# A nanobody against a MazF family protein

The target was a protein from Candidatus Desulfobacillus denitrificans, annotated as a MazF family transcriptional regulator. The site combined β-strands with the loops around them.

Target sequence: MTNSDDARIRSWDVVILPFPFTERNAAKVRPAVVVSSEALHGRAGKFFLAMITSAGHAPVEGDVGISDIETAGLPVDSRVRPSKLATVERSAFRKRIGTLPKADRLHVLSSLHRFLAS

Starting nanobody (VHH): EVQLVESGGGLVQPGGSLRLSCAASGRTSTIFMMGWFRQAPGQEREFVALIFLNRPITDYSDSAKGRFTISRDNAKNTVYLQMNSLKPEDTGVYFCAALDAYGWELVYWGQGTQVTVSS

Predicted structure:
Amino acid sequence: MTNSDDARIRSWDVVILPFPFTERNAAKVRPAVVVSSEALHGRAGKFFLAMITSAGHAPVEGDVGISDIETAGLPVDSRVRPSKLATVERSAFRKRIGTLPKADRLHVLSSLHRFLAS
Amino acid sequence: EVQLVESGGGLVQPGGSLRLSCAASGRTSTIFMMGWFRQAPGQEREFVALIFLNRPITDYSDSAKGRFTISRDNAKNTVYLQMNSLKPEDTGVYFCAALDAYGWELVYWGQGTQVTVSS
């Protein structure tokens, strides 16, 4: 079957980061959404990710509900957590599983801007 | 509560093959992803492969790509890891893990099965 490992990762893609676990975090396999622009991806080979959590966990300030989890490739109601960012390199991506619905993107950007230093 | 039981480990020579199995029992209706992790003595547990139970999505670590294949039999609630072209570096305890719908953390683990690759 065609796999998505060869697909170019773009802004607003939802990805899984299957990465080595420490003993403290041995159980984590994390979904995340790419919140960086294409300029960063092409020039620096880096990606900013906002982590995704299920809606069953307590909300944190700035969380954004995902309006269409099937488009995002997620199995349960989920939220983007803009307060939990990571920078990763292209080699850390393994699998694109979907895309953040367009209706949610402005909310995520607004939340990110609220958290940036002024 | 979910129980995971691994089987199929053993001693094999370099270049050999093994097929690991992980049977899930209990309240499995909330499990949407399963995977394999391994741990060598003195090292951290590392990701090997994962599979979604309700979508045709799999992923592999760089060391597993091209040599290992993860698959599932949903009727038996069982996930398999076919390991080919085994190397001494693949030696370790292989753990099955499962992620339930209420979190993106692997919350259920099996007891592990030993894989030893040596001459």
């Amino acid at each position: 079957m065609t796999n998505s490992d060869d697909a170019r990762i773009r802004s607003w893609d939802v990805v899984i980061l299957p990465f080595p676990f420490t003993e403290r975090n041995a159980a984590k396999v994390r979904p995340a959404v790419v919140v960086s622009s294409e300029a960063l991806h092409g020039r620096a080979g880096k990606f900013f990710l906002a982590m995704i959590t299920s809606a069953g966990h307590a909300p944190v300030e700035g969380d954004v509900g995902i309006s269409d989890i099937e488009t995002a490739g997620l199995p349960v109601d989920s939220r983007v957590r803009p307060s939990k960012l990571a920078t990763v390199e292209r080699s850390a991506f393994r699998k694109r599983i979907g895309t953040l619905p367009k209706a949610d993107r402005l909310h995520v950007l607004s939340s990110l801007h609220r958290f940036l230093a002024s | 509560e979910v129980q995971l039981v691994e089987s199929g480990g053993g001693l094999v020579q370099p270049g050999g093959s093994l097929r690991l199995s992980c049977a899930a029992s209990g309240r499995t209706s909330t499990i949407f992803m399963m995977g394999w992790f391994r741990q060598a003595p003195g090292q951290e547990r590392e990701f090997v492969a994962l599979i979604f139970l309700n979508r045709p999505i799999t992923d592999y670590s760089d060391s597993a790509k091209g040599r290992f294949t993860i698959s599932r039999d949903n009727a038996k609630n069982t996930v398999y890891l076919q390991m080919n072209s085994l190397k001494p570096e693949d030696t370790g305890v292989y753990f099955c893990a499962a992620l339930d719908a209420y979190g993106w953390e692997l919350v259920y683990w099996g007891q592990g099965t030993q894989v030893t690759v040596s001459s």

Nothing was tested in an assay, so every structure and every effect on binding here is a model's prediction. Numbering runs sequentially along each chain, with no antibody scheme. Mutations always belong to the binder, and each design was made from, and compared with, the best so far, called the template.

## CDR3 and its neighbours

The first design changed L to F at position 50, Y to F at 102, W to F at 104 and L to M at 106. L50 and L106 had grazed target I16 and A27 respectively, Y102's backbone had hydrogen-bonded to target S54 and H57, and W104 had rested on target P31, L74 and P75. With these in place, the binder was predicted to bind worse and could not be placed reliably. No single mutation could be blamed.

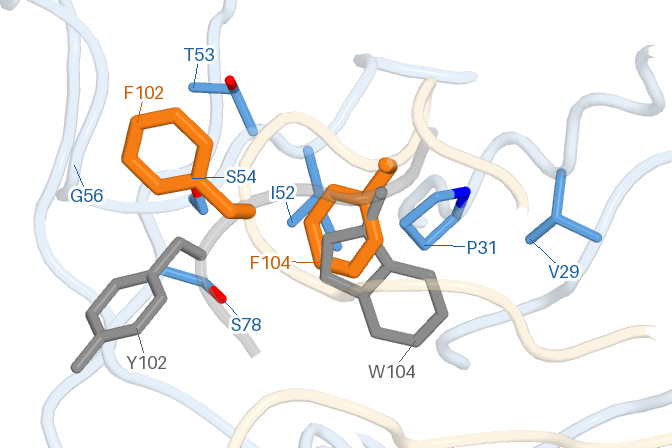
W to F at 104 and Y to F at 102 near target P31, I52 and S54, with old side chains gray, new ones orange and target residues blue. Here and below, any dashes link polar atoms that lie close in one sampled model; some don't hold up in repeat predictions, and the text doesn't count them.

The next design changed G to T at position 103, which had brushed target H57, and W to L at 104, the contact with target P31, L74 and P75. Carrying both, the binder was impaired in predicted binding, again without a dependable pose. Both designs had shrunk W104, a possible common cause.

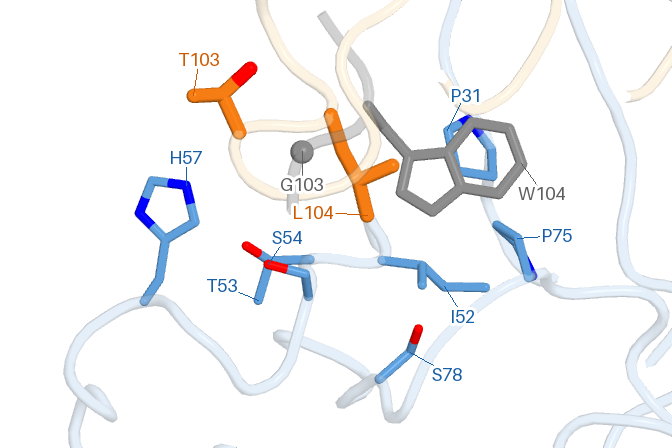
W to L at 104 and G to T at 103 near target P31, H57 and P75.

Then came F to W at position 32, A to R at 101, G to T at 103 and L to M at 106. F32 had lain against target P75; the others had only skimmed the target, A101 at S54 and V76, G103 at H57 and L106 at A27. In short, the prediction was far better, and this became the template.

In a shifted pose, W32 covered target L74, P75 and I97, while R101 lay along target P75 and V76 and hydrogen-bonded to P75's backbone. T103 brushed target K28, and M106 settled against target A27, pairing backbone to backbone. Larger side chains probably covered more hydrophobic surface, though the credit belonged to the set.

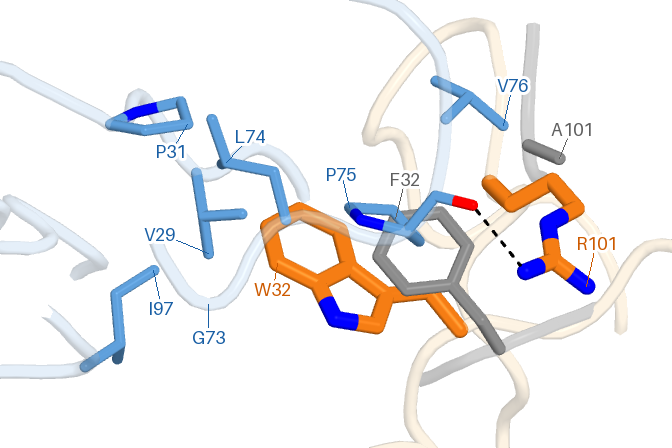
F to W at 32 and A to R at 101 near target L74, P75, V76 and I97.

## CDR2 and the target strands

The following design changed T to Y at position 58 and D to M at 59. T58's backbone had bonded to target K95, and D59 had leaned on target R94 and K95, forming a salt bridge with R94. Against the template, predicted binding was about equivalent, and neither mutation was kept. Y58 preserved the backbone bond, while M59 gave up the salt bridge and added target I16, perhaps an even trade.

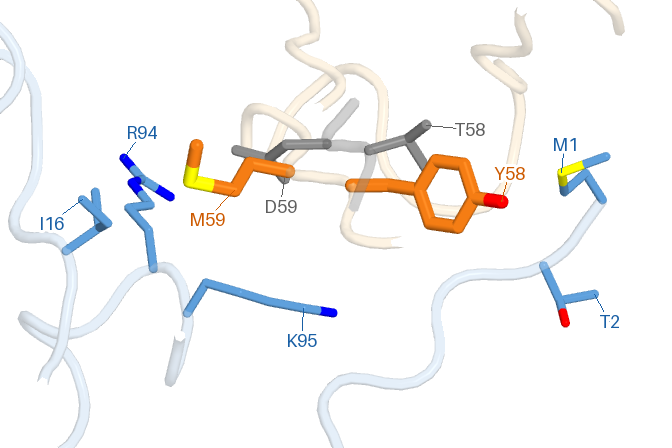
D to M at 59 and T to Y at 58 near target I16, R94 and K95.

Another changed F to Y at position 52, R to D at 55, T to S at 58 and Y to S at 102. F52 had touched target I16 and I97, and R55 had met target G73 and bonded to I97's backbone. The backbones of T58 and Y102 had bonded to target K95 and S54, with Y102 also covering target V76. The set was predicted to be highly detrimental. S58 kept its bond, but Y52 and D55 lost lasting contact and S102 made only a glancing one. Aspartate cannot donate arginine's hydrogen bond, one likely cost.

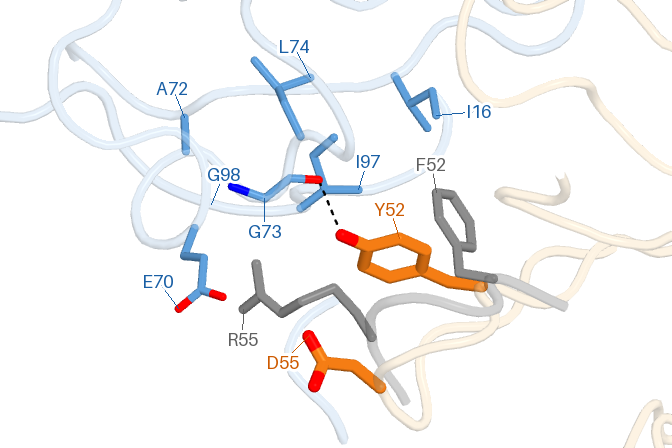
R to D at 55 and F to Y at 52 near target I16, G73 and I97.

## The aromatic residues of CDR1 and CDR3

W to L at position 104 was then made alone. In this template, W104 had nestled against target P31, I52, T53 and S54, its backbone bonded to that of target V29. With leucine there, the binder was expected to bind worse. The pose shifted, and L104 kept target P31 and S54 and reached P75 and V76, but lost I52, T53 and the V29 bond. Leucine is hydrophobic too, so the indole's size and shape probably mattered.

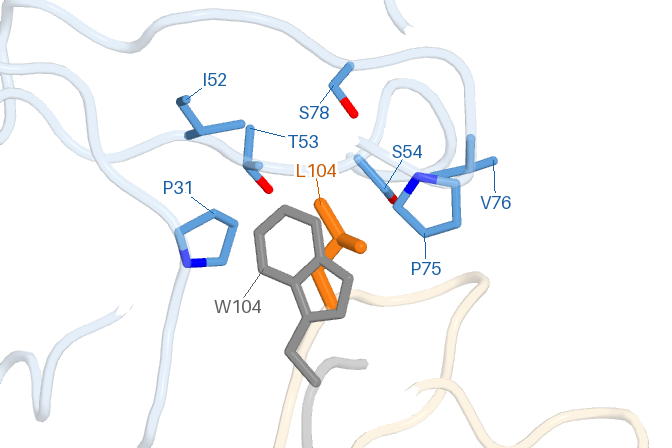
W to L at 104 near target P31, I52, T53 and S54.

Next came W to F at position 32, R to F at 55, I to W at 57 and R to M at 101. W32 had covered target L74, P75 and I97, and I57 had touched target K95 and I97. The two arginines had bonded to the target backbone at I97 and P75. Carrying these, the binder was severely impaired in predicted binding, with no trustworthy pose. Losing both hydrogen-bonding side chains may have contributed.

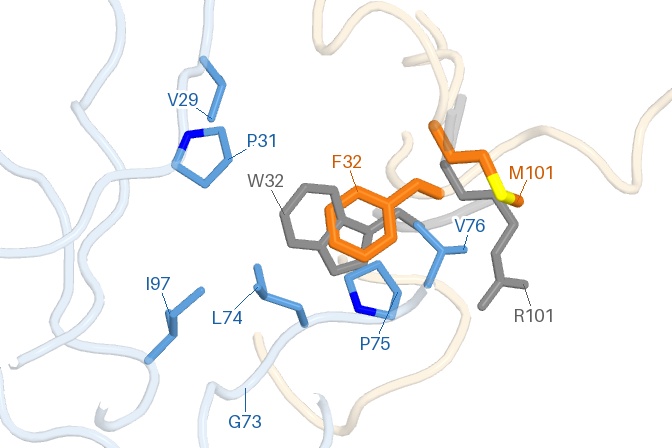
W to F at 32 and R to M at 101 near target L74, P75, V76 and I97.

A single mutation followed, Y to F at position 102, where tyrosine had covered target V76 and bonded to target S54 through its backbone. In a word, the prediction was neutral, and the template stood. F102 still covered V76, although the S54 bond dropped out. The hydroxyl appeared dispensable.

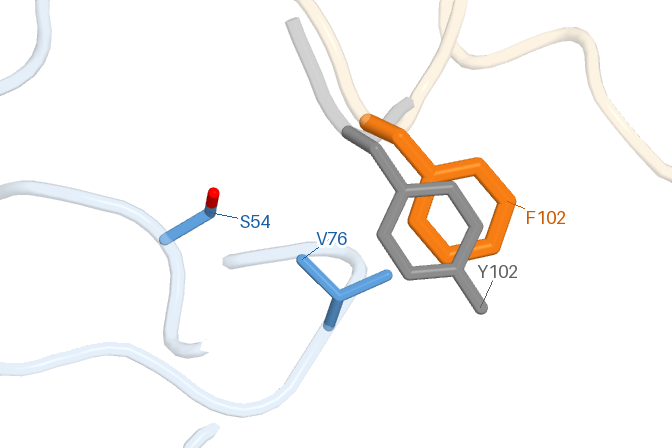
Y to F at 102 near target S54 and V76.

The next design changed W to V at position 32, I to L at 57, D to N at 59 and Y to R at 102. W32 had spanned target L74, P75 and I97, I57 had met target K95 and I97, D59 had paired with target R94, and Y102 had contacted target S54 and V76. Beside the template, predicted binding was far weaker, and no convincing pose emerged. Removing two aromatic rings was a plausible cause.

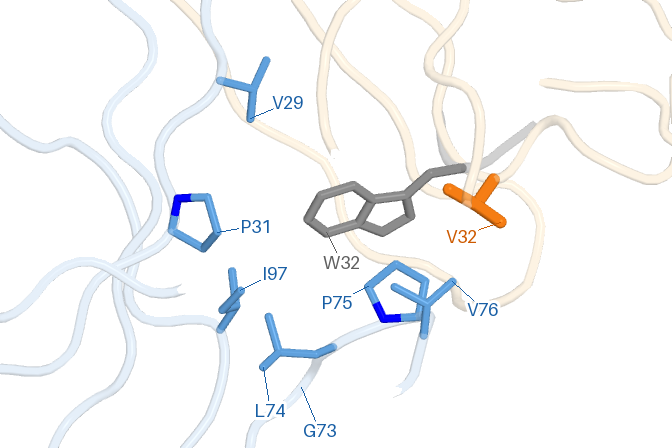
W to V at 32 near target L74, P75 and I97.

Then V became K at position 107, where valine had made no persistent contact with the target. This mutation was predicted to be beneficial, and it entered the template. K107 made no persistent contact either, so the contacts did not explain the gain.

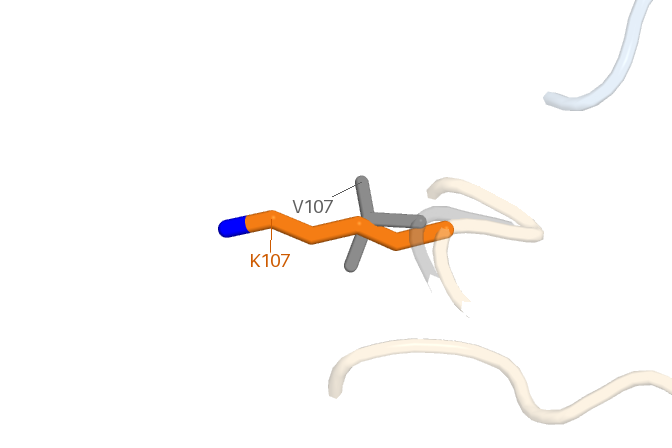
V to K at 107, with no target residue close enough to draw.

The following design changed W to K at position 32 and M to F at 106. W32 had by now covered target P31, L74, P75 and I97, while M106 had touched target F19 and A27 and bonded to A27's backbone. With both in place, the binder was predicted to bind far worse. The pose moved, K32 held only target P75, and both R55 and R101 lost their bonds to the target backbone. F106 kept its predecessor's contacts and added target V29, so the likelier problem was a charged, flexible lysine on a hydrophobic patch.

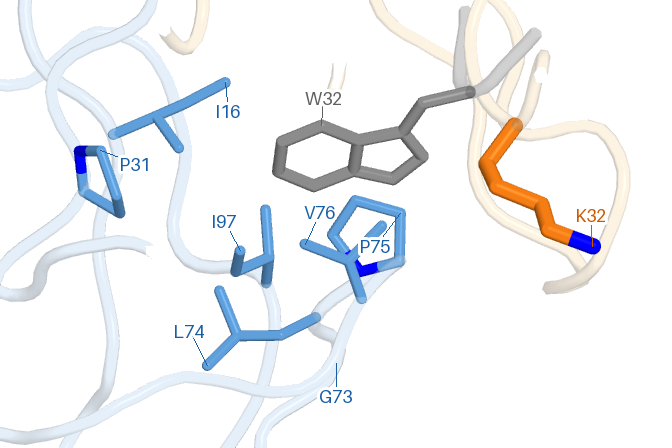
W to K at 32 near target P31, L74, P75 and I97.

## Around target V29 and I97

Another design changed L to G at position 99, which had rested on target V29, and M to L at 106, the contact with target F19 and A27. Carrying these, the binder was greatly impaired in predicted binding. G99 no longer held the target, and L106 kept A27 but lost F19. Reduced hydrophobic cover was a likely reason, and glycine may also have loosened CDR3.

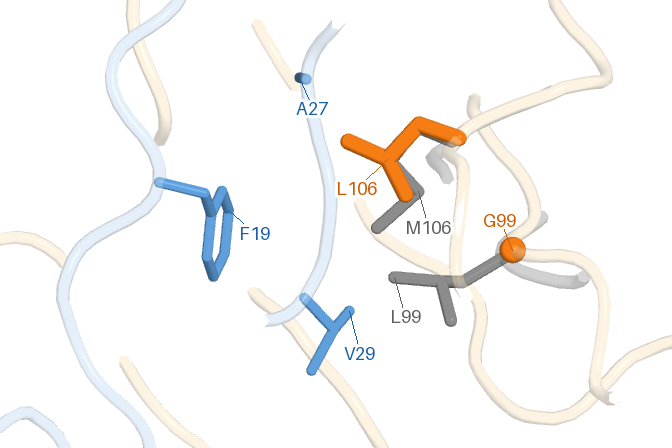
M to L at 106 and L to G at 99 near target F19, A27 and V29.

Next were I to P at position 57, which had lain against target K95 and I97, and L to K at 99, the partner of target V29. Put briefly, the prediction was far worse, with no reliable placement. Proline might have distorted CDR2, and lysine might have put a charge against valine, but the two effects could not be separated.

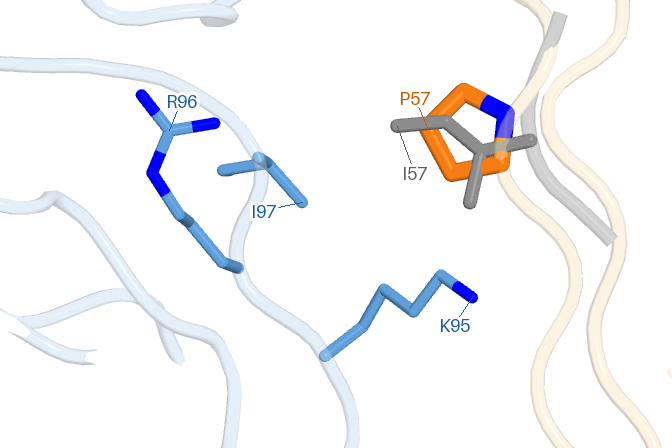
I to P at 57 near target K95, R96 and I97.

Then came W to Y at position 32, I to G at 57, T to G at 58 and T to E at 103. W32 had covered target P31, L74, P75 and I97, and I57 target K95 and I97, while the threonines had only grazed target K95 and K28. Relative to the template, predicted binding was much weaker and the pose uncertain. Adjacent glycines may have slackened CDR2 just as two contacts with target I97 were altered.

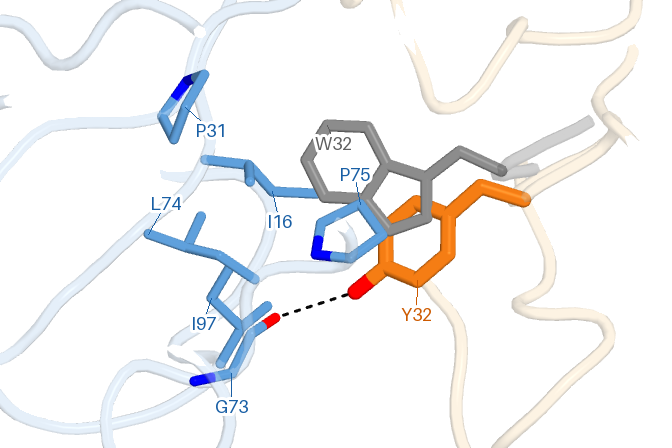
W to Y at 32 near target P31, L74, P75 and I97.

## The target loop from G73 to V76

The next design changed N to G at position 54, R to H at 55, Y to W at 102 and W to Y at 104. N54 and R55 had bonded to the target backbone at G73 and I97. Y102 had met target S54 and V76, and W104 had contacted target V29, P31 and I52 through S54. The combination was predicted to be strongly detrimental.

The pose shifted, and G54 and H55 fell out of contact. Y104 gained a hydrogen bond to target S78 but lost target I52 and V29. W102 kept tyrosine's contacts, which suggested the trouble lay elsewhere.

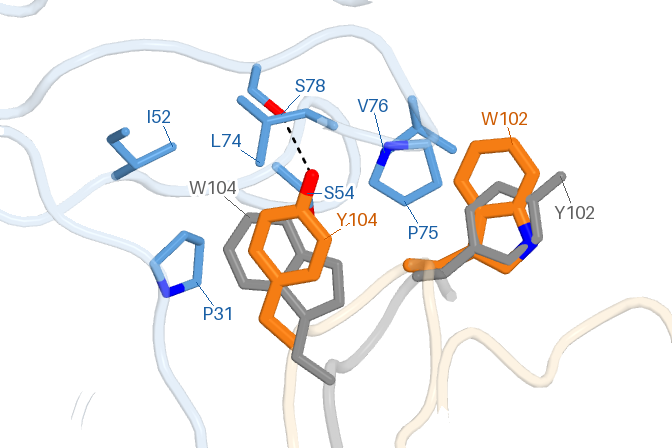
W to Y at 104 and Y to W at 102 near target I52, S54, V76 and S78.

Another changed N to R at position 54, L to I at 99, W to L at 104 and M to L at 106. N54 had bonded to target G73, L99 had touched target V29, W104 had lain between target P31 and S54, and M106 had met target F19 and A27. With these in place, the binder was expected to bind worse. I99 kept V29, but R54 found no partner, L104 touched only target P31 and P75, and L106 only A27. Leucine at 104 had already been unfavorable alone and probably contributed.

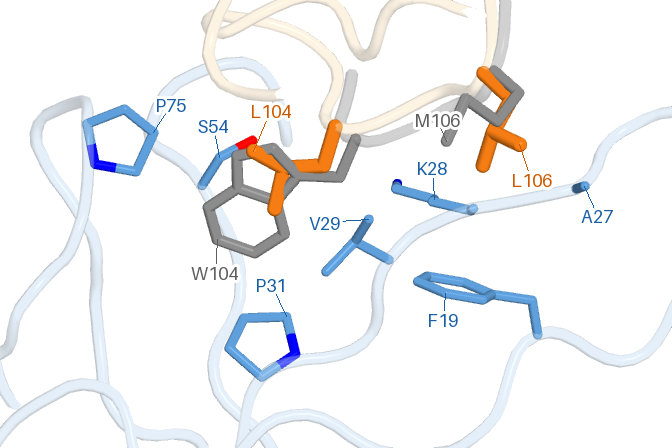
W to L at 104 and M to L at 106 near target F19, A27, P31 and P75.

The following design changed N to K at position 54, T to H at 58, R to H at 101 and Y to S at 102. N54 and R101 had bonded to the target backbone at G73 and P75, T58 had skimmed target K95, and Y102 had met target S54 and V76. Carrying these, the binder was impaired in predicted binding. K54 lost contact, H101 stayed against target P75 and V76 without the bond, and H58 and S102 only brushed the surface. Several small losses probably added up.

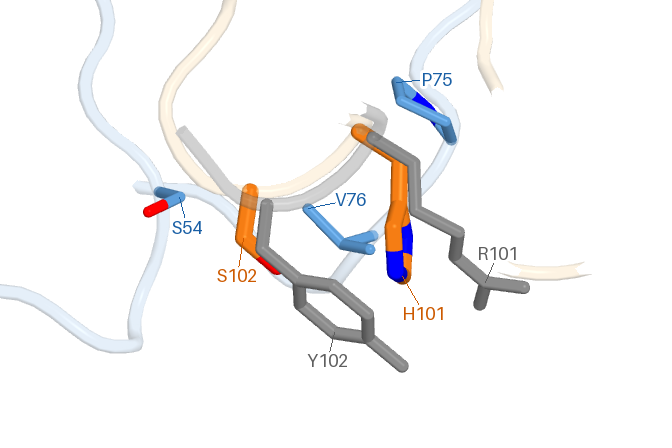
R to H at 101 and Y to S at 102 near target S54, P75 and V76.

R to F at position 55 was then made alone; the arginine had lain against target G73 and bonded to the backbone of target I97. In brief, the prediction was far worse. F55 merely grazed target E70 and G73. Binder N54 lost its G73 bond, and binder F52 and I57 lost target I16 and I97 respectively. Arginine's long, hydrogen-bonding side chain therefore seemed to steady much of CDR2.

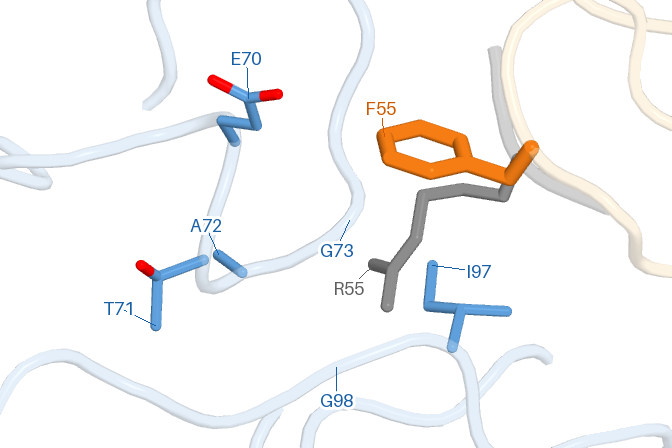
R to F at 55 near target E70, G73 and I97.

Then came Y to W at position 102, which had contacted target S54 and V76, and M to F at 106, which had contacted target F19 and A27. Against the template, predicted binding was stronger, and both mutations were kept. W102 retained its contacts and added target G56. F106 lost the backbone bond but covered target F19, A27 and V29, and framework residues R45 and W109 gained target F21. Broader rings plausibly buried more surface. Each had appeared in a much weaker design, a reminder that a combination cannot judge its individual members.

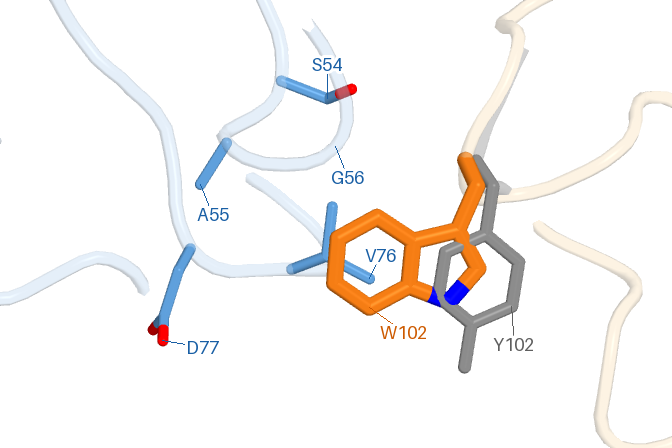
Y to W at 102 near target S54, G56 and V76.

## The whole interface

That design was the best overall, predicted to bind far better than the start, with a confidently modelled interface. It had acquired W32, R101, W102, T103, F106 and K107.

Final sequence: EVQLVESGGGLVQPGGSLRLSCAASGRTSTIWMMGWFRQAPGQEREFVALIFLNRPITDYSDSAKGRFTISRDNAKNTVYLQMNSLKPEDTGVYFCAALDRWTWEFKYWGQGTQVTVSS

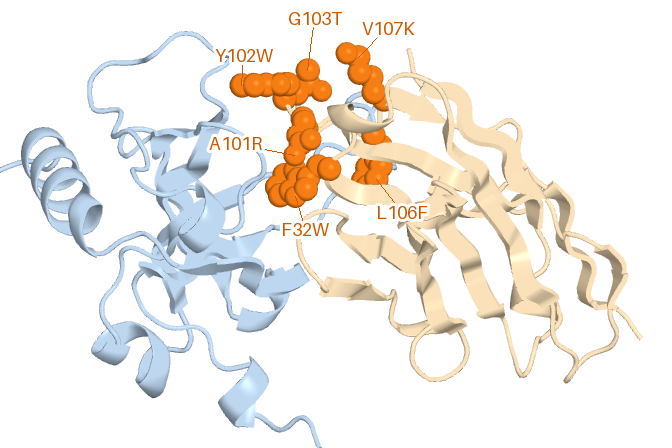
The final complex, with the target pale blue, the binder pale orange and side chains that differ from the start as orange spheres.

The predictions favored broad hydrophobic side chains on the binder: W32 over target P31, L74, P75 and I97, W104 against target P31 and I52 through S54, an aromatic ring at 102 over target V76, and F106 across target F19, A27 and V29. Binder F52, I57 and L99 supplied further nonpolar cover, and the framework met target F19 and F21.

They also favored hydrogen-bond donors reaching the target backbone, with binder N54 at G73, R55 at I97 and R101 at P75. Binder positions 58 and 59 seemed more tolerant, and K107 helped for no visible reason. The clearest things to avoid were phenylalanine at 55 and leucine at 104, each unfavorable alone. Smaller or charged residues at 32, glycine or proline at 57, and glycine or lysine at 99 were also disfavored, though only ever in combinations.